# Fitting a nanobody to the surface loops of a RutC family protein

Exposed loops pose an awkward chemical problem. Their polar groups are already well served by water, so a binder must replace the hydrogen bonds it displaces while covering whatever nonpolar surface is available. The target here was a RutC family protein from Smittium culicis, and the binder was a 121-residue nanobody (VHH). Every structure and binding outcome below was computed, not measured.

Target sequence: MSSIQEVQVPNFPVGQAPYSRAIKAGETVYVSGQLAFDLNTNEFVNGDIVEQTNLCILNVKRVVEAAGSSLDKVVKVTVFLADINDWPAMNVEYAKHFLKPAPARSAFQVAALPFGAKIEMECIAVTN

Starting nanobody: QVQLVETGGGLVQPGGSLRLSCAASGFTFSEKDMGWARQVPGKGLEWVSYIMYDGLTAYQDSVKGRFTISRDNAKSTVYLQMNSLKPEDTAVYYCATNTGGFMEISAAESWGQGTQVTVSS

A model of the two together, with the target as the first chain:
């Protein structure tokens, strides 16, 4: 029996925009693009690519955990970079969080990101 | 139709404080990001602070720790608390609507009329 539920993330602000932070549909979780927000203050951190990658992934982590999943159950990641030259440093930090078997991934440069961010990340996870 | 009305500007001494308010109407306030930009004399328009529909915030580096943006969805109002004001904060301050967190002047959807802040002894 599949159902569609909006994921409620504790201590993460909730708005009424025309999209959800994440949707759980059956055993699959779809996570909206995450940015480098401080997990305690929810203020955007205009740090370097390493700091922003870390925070971006920690924000993904709190969302998937709220959905009953975990980082090791993420199956697909899409990485949006403001500057493709940040790819190597992003990869080093990324690899600290996504252990083998790593999720399927696309990563590429975009024209702009919110807040002047260096990185945004979305993902798909499973709960089984 | 969208209307944004800024209030709370004025003349203040260095180190002083002001609180700006922006009353919004003509759209579903809880669905929009809101921001403050300023027109510094002799310079172009620059963003100051941004608050997303869901309350996430961002600040220009020169105002971090001194300015605080907040919103009250029940009153359709966004605020900018400005503490430890400096002469370089002198500007016309504008409220703007946006979506998606893009802090580019050209990405703003609607603007208010502005309120003057003057920091001088």
């Amino acid at each position: 029996m599949s159902s569609i539920q909006e994921v409620q993330v504790p201590n993460f602000p909730v708005g009424q925009a025309p999209y959800s932070r994440a949707i759980k549909a059956g055993e699959t979780v779809y996570v909206s693009g995450q940015l480098a927000f401080d997990l305690n203050t929810n203020e955007f951190v205009n740090g370097d690519i390493v700091e922003q990658t870390n925070l971006c992934i920690l924000n993904v982590k709190r969302v998937v955990e709220a959905a009953g999943s975990s980082l090791d159950k993420v199956v697909k990641v899409t990485v949006f970079l403001a500057d493709i030259n940040d790819w190597p440093a992003m990869n080093v930090e990324y690899a600290k969080h996504f252990l083998k078997p790593a999720p399927a991934r696309s990563a590429f440069q975009v024209a702009a990101l919110p807040f002047g961010a260096k990185i945004e990340m979305e993902c798909i996870a499973v709960t089984n | 139709q969208v209307q944004l009305v800024e209030t709370g500007g004025g003349l203040v001494q260095p180190g002083g404080s002001l609180r700006l308010s922006c009353a919004a109407s003509g759209f579903t306030f809880s669905e929009k990001d809101m921001g403050w930009a300023r027109q510094v004399p002799g310079k172009g328009l620059e963003w100051v602070s941004y608050i997303m529909y869901d309350g996430l915030t961002a600040y220009q580096d020169s105002v971090k720790g001194r300015f605080t943006i907040s919103r009250d969805n029940a009153k359709s109002t966004v605020y900018l608390q400005m503490n430890s004001l400096k002469p370089e904060d002198t500007a016309v301050y504008y409220c703007a609507t946006n979506t998606g967190g893009f802090m580019e002047i050209s990405a703003a959807e609607s603007w208010g009329q502005g309120t003057q802040v003057t920091v001088s002894s």

Numbering runs sequentially along each chain, without an antibody numbering scheme. A script chose the substitutions, and each trial was built on and compared with the best design so far, called the parent sequence.

## The binder's CDR loops

Trial 1 was G101S in CDR3. The starting nanobody had no reliably modelled position on the target, so G101 had no known partners. Introducing G101S decreased the predicted affinity. The serine variant could not be placed with confidence either, leaving no contacts to explain the loss.

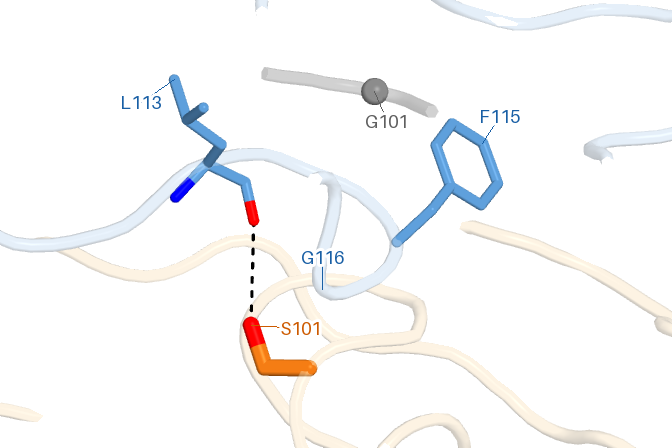
G101S near target L113, F115 and G116, with the old binder laid onto the new pose, the old side chain gray, the new one orange and target residues blue. Each close-up shows one of several predicted models, with close polar atoms joined by dashes; some don't hold up in repeat predictions, and the text doesn't count them.

Trial 2, M103R, replaced a flexible, nonpolar CDR3 side chain, also without assigned contacts, with a charged one. In the computational screen, it was predicted to weaken binding. The docking remained uncertain, so a cost for burying the charge was only one possibility.

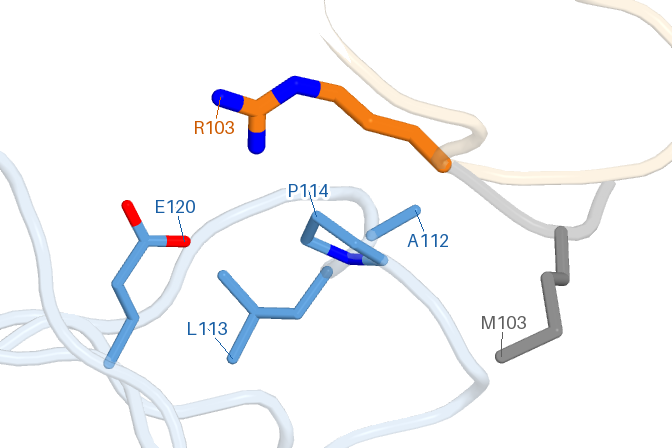
M103R near target A112, L113, P114 and E120, with the old binder superimposed on the new pose.

Trial 3 combined M52W+F102A, enlarging a CDR2 residue and removing a CDR3 ring, neither with established partners. On this prediction, the pair would make binding weaker. No trustworthy complex emerged, and the two effects could not be separated.

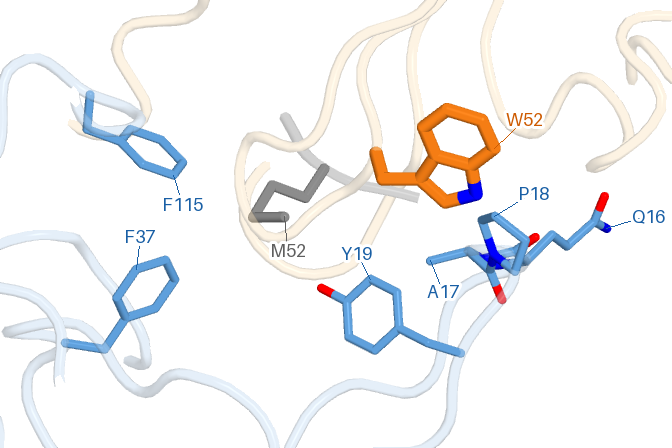
M52W with target Q16, A17, P18, Y19, F37 and F115.

Trial 4 was Y59R, at a CDR2 tyrosine whose contacts were likewise unknown. Introducing the arginine left the predicted affinity about the same. With both versions poorly placed, this said little about the position, and the tyrosine stayed.

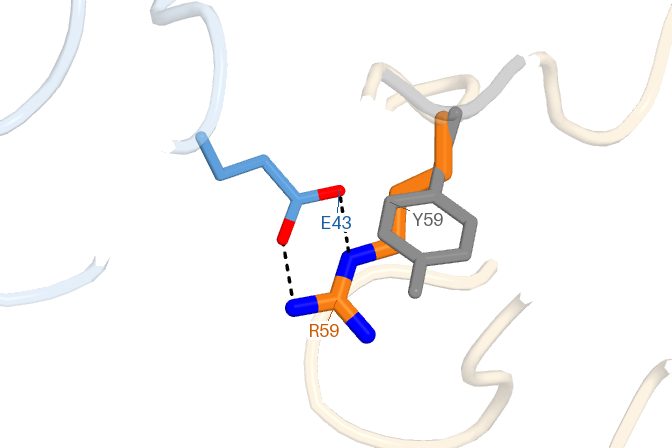
Y59R beside target E43.

Trial 5, G100D+F102W, added a charge and a larger ring at two CDR3 positions with no defined partners. The screen predicted weaker binding. Either lost glycine flexibility or extra bulk could have contributed, but the model was too uncertain to say.

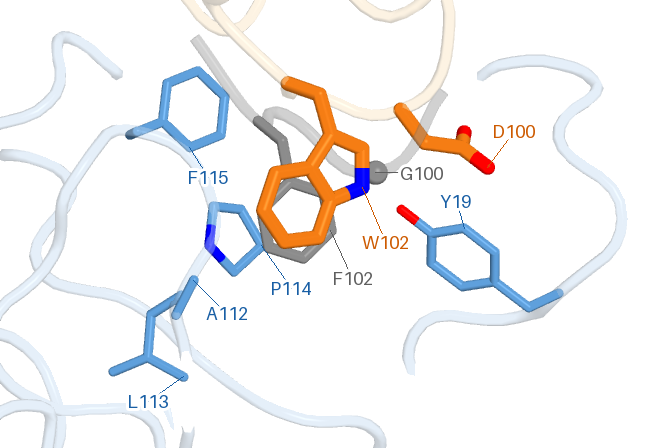
G100D+F102W with target Y19, A112, L113, P114 and F115.

Trial 6 paired S30Y in CDR1 with F102V in CDR3, again without dependable contacts for the old residues. On this prediction, binding would be weaker. The binding geometry stayed unresolved, as did each substitution's share.

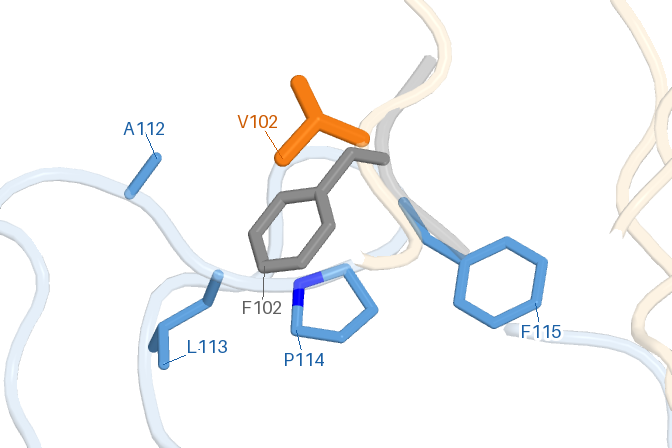
F102V from the double substitution, with target A112, L113, P114 and F115.

Trial 7 made F102V alone in the same unplaced parent sequence. Introducing it lowered the predicted affinity. There were still no reliable contacts, but this isolated a cost to replacing F102. Alanine, tryptophan and valine had now all appeared in poorer designs, suggesting a preference for phenylalanine, although only valine had been tested alone.

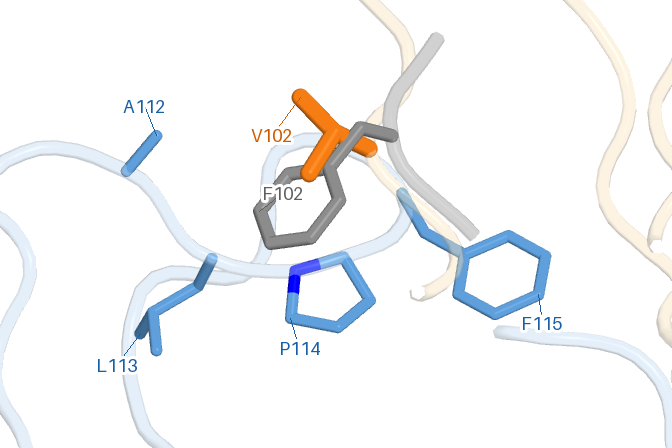
The single substitution F102V, with target A112, L113, P114 and F115.

## Along CDR2

Trial 8, D54M+A58Y, removed a negative charge and added bulk at two residues with undetermined contacts. The computational screen predicted that this would weaken binding. No credible placement was available to explain why, and the starting sequence remained the parent sequence.

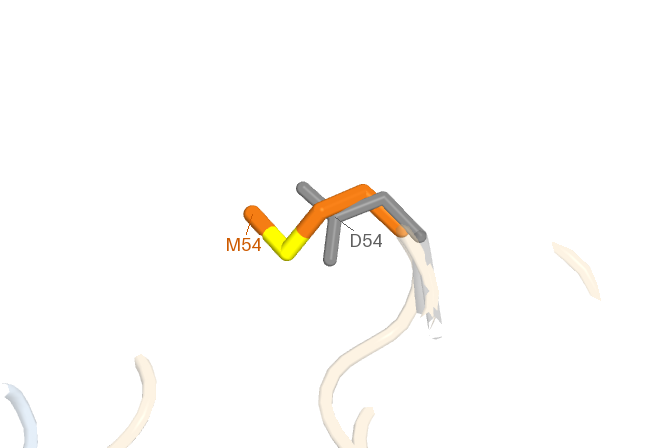
D54M with the old binder laid onto the new pose and no target residue close enough to draw.

Trial 9 was L56Q, exchanging a branched hydrocarbon with no assigned partners for a polar amide. On this prediction, binding would be far stronger. The nanobody now had a confidently modelled position, with Q56 lying against target F12, F37 and N42. Glutamine may have suited this mixed surface because its methylenes can touch aromatic rings while its tip tolerates polar surroundings. No hydrogen bond was identified for it, so these contacts only partly explained so large a gain. L56Q was carried forward.

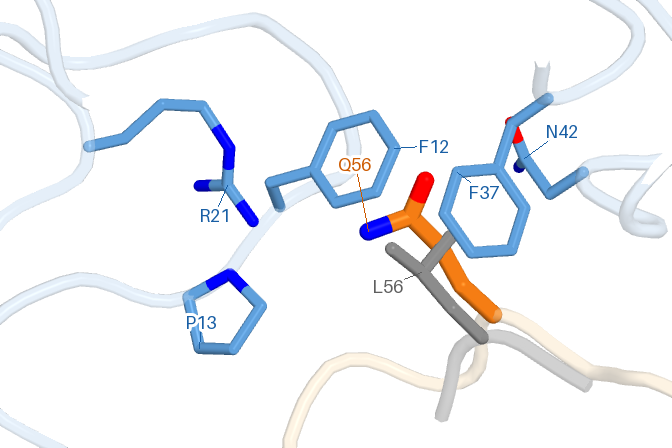
L56Q among target F12, P13, R21, F37 and N42.

Trial 10 was Y53D. The tyrosine had rested against target Q16, A17 and Y19. Introducing aspartate increased the predicted affinity. D53 touched target G15 and A17 and hydrogen-bonded to the backbone of Q16 and A17, while the neighboring binder residue D54 lost its contact with target P13. A short carboxylate is well suited to accepting hydrogen bonds from consecutive backbone NH groups, and that probably outweighed the lost contact area. Y53D joined the parent sequence.

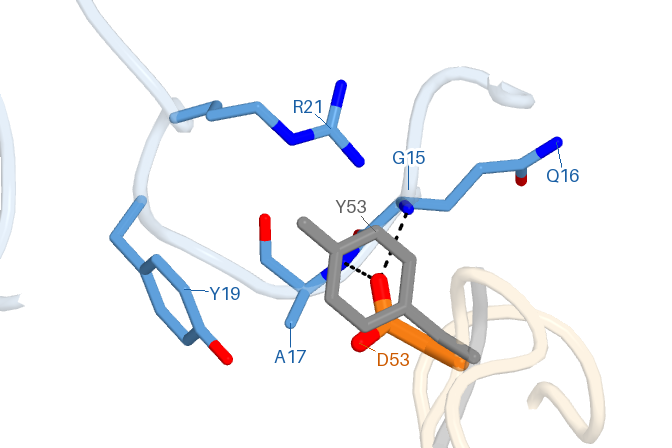
Y53D with target G15, Q16, A17, Y19 and R21.

## Around target Q16 and F115

Trial 11 combined S30T+Y50F. Binder S30 had hydrogen-bonded to target Q16, and Y50 in CDR2 had leaned on target F115. The screen predicted stronger binding. T30 now met Q16 without that hydrogen bond, and F50 kept the contact with F115. The added methyl might have improved packing, or removing the tyrosine hydroxyl might have spared a polar group from burial. Neither was tested alone, so the credit belonged to the pair, and both were kept.

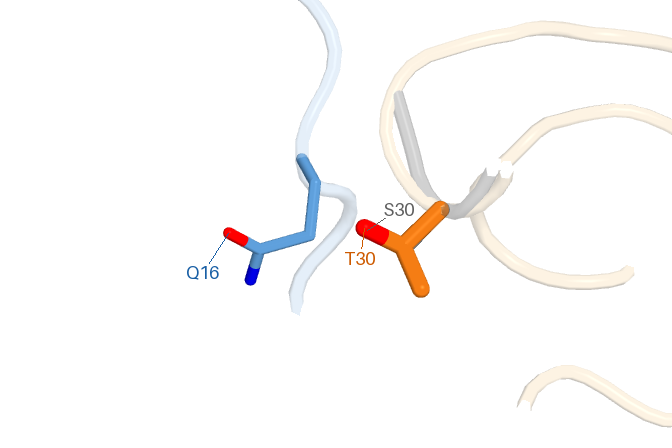
S30T next to target Q16.

Trial 12 was G101L. The glycine had made a backbone-to-backbone hydrogen bond with target F115. On this prediction, leucine would make binding weaker. L101 retained the bond and added contact with target P114, so the contacts alone did not explain the loss. One possibility was that CDR3 needed a backbone shape that glycine adopts more easily.

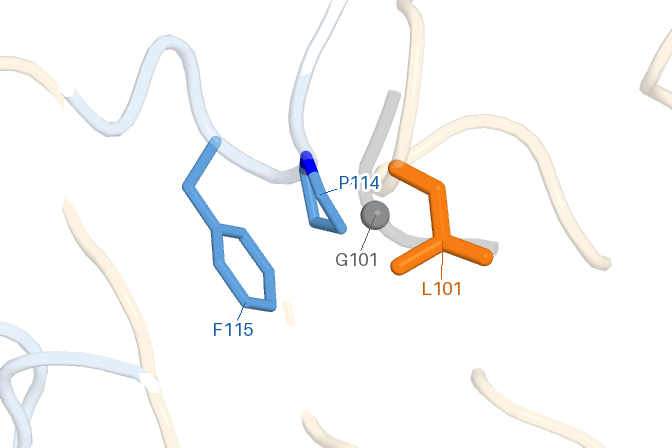
G101L beside target P114 and F115.

Trial 13, F50R, replaced the phenyl ring lying against target F115 with a long, charged side chain. Introducing it sharply decreased the predicted affinity. R50 still reached F115 but formed no salt bridge or hydrogen bond with the target. Arginine can stack against aromatic rings, but here that apparently failed to repay the cost of taking its charge out of water.

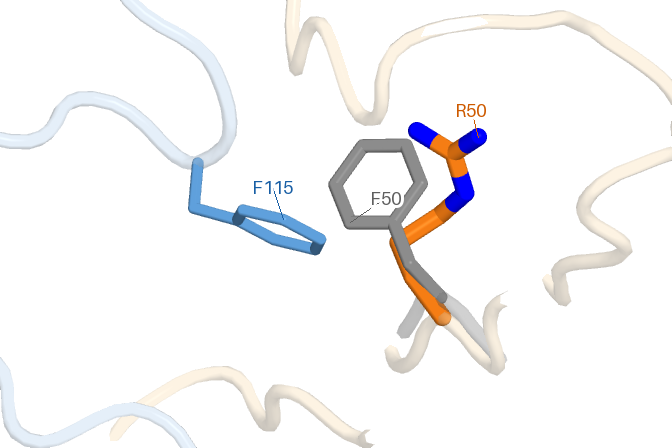
F50R against target F115.

Trial 14 was G101I, at the glycine whose backbone bonded to target F115. The computational screen predicted weaker binding. I101 preserved the bond and touched both P114 and F115. Serine, leucine and isoleucine had all fared worse than glycine despite their differing size and polarity, which suggested that any side chain here might strain the loop.

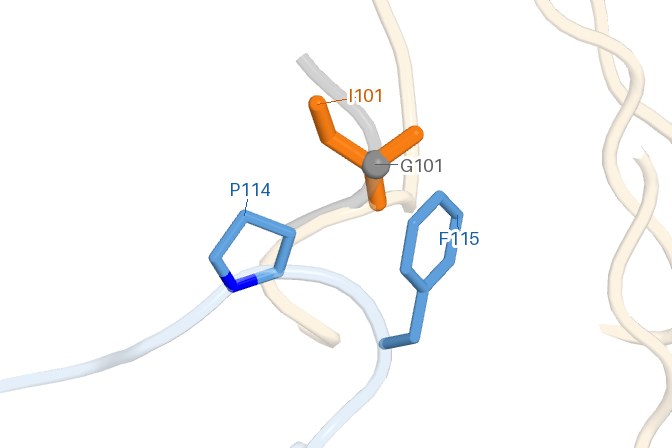
G101I beside target P114 and F115.

Trial 15, T30V, swapped the hydroxyl of the threonine touching target Q16 for a methyl. On this prediction, binding would be essentially no different. The similarly shaped V30 made the same contact, implying that the hydroxyl contributed little. The parent sequence kept threonine.

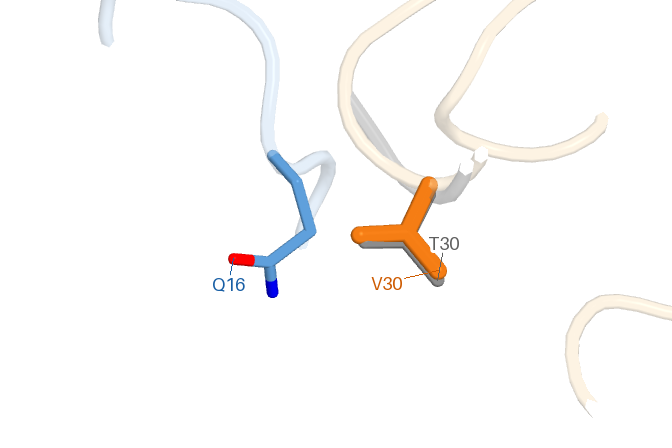
T30V next to target Q16.

Trial 16 was F50W, enlarging the ring that met target F115. Introducing tryptophan greatly reduced the predicted affinity. W50 still contacted F115, and binder T99 gained a contact with target P18, but the backbone hydrogen bond between binder G101 and F115 disappeared. The larger ring probably shifted the fit of CDR3. Taken with the tyrosine and arginine variants, this pointed to a space suited to a compact, nonpolar ring.

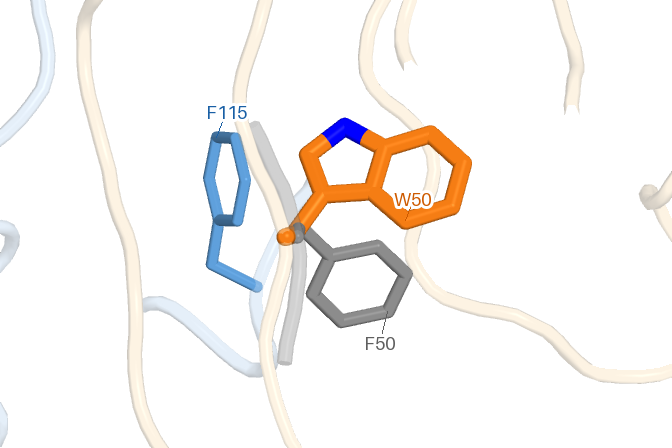
F50W against target F115.

## The interface as a whole

The best design overall came from trial 11 and carried S30T+Y50F+Y53D+L56Q. It was predicted to bind far better than the start, with a confidently modelled interface.

Final nanobody: QVQLVETGGGLVQPGGSLRLSCAASGFTFTEKDMGWARQVPGKGLEWVSFIMDDGQTAYQDSVKGRFTISRDNAKSTVYLQMNSLKPEDTAVYYCATNTGGFMEISAAESWGQGTQVTVSS

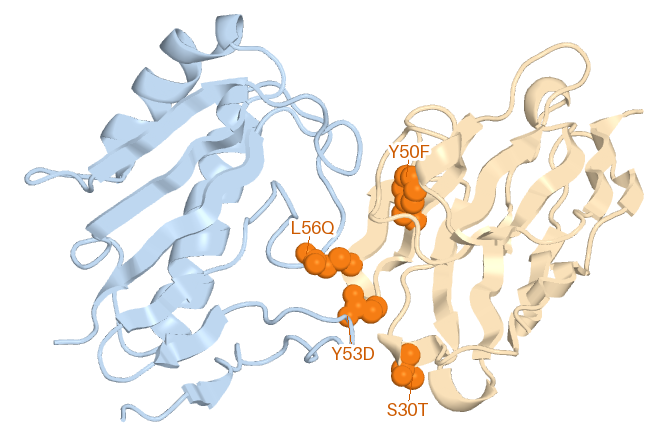
The whole final complex, with the target pale blue, the binder pale orange and the side chains that differ from the start as orange spheres.

The predictions favored a largely nonpolar enclosure for target F115, supplied by binder F50, M52, A58 and M103, with binder F102 covering target A112, L113 and P114. They favored phenylalanine at binder positions 50 and 102, and glycine at 101, where the backbone bonded to F115.

The other target loops called for more polar chemistry. The predictions favored glutamine at binder position 56, against target F12 and F37, and aspartate at 53 for the backbone of target Q16 and A17. Position 30 accepted threonine or valine and, along with binder E31, touched target Q16. The model also showed a salt bridge from binder D54 to target R21, backbone hydrogen bonds from binder T57 to target N42 and F44, binder Y59 against target E43, and a hydrogen bond from framework D61 to target N46. These last contacts were not tested individually in a confident complex.

The predictions argued against arginine or tryptophan at binder position 50, side chains at 101 and, more tentatively, a smaller residue at 102 or arginine at 103. Overall, they favored side chains that fit closely and preserved hydrogen bonds to the target's backbone over those that simply added contact area.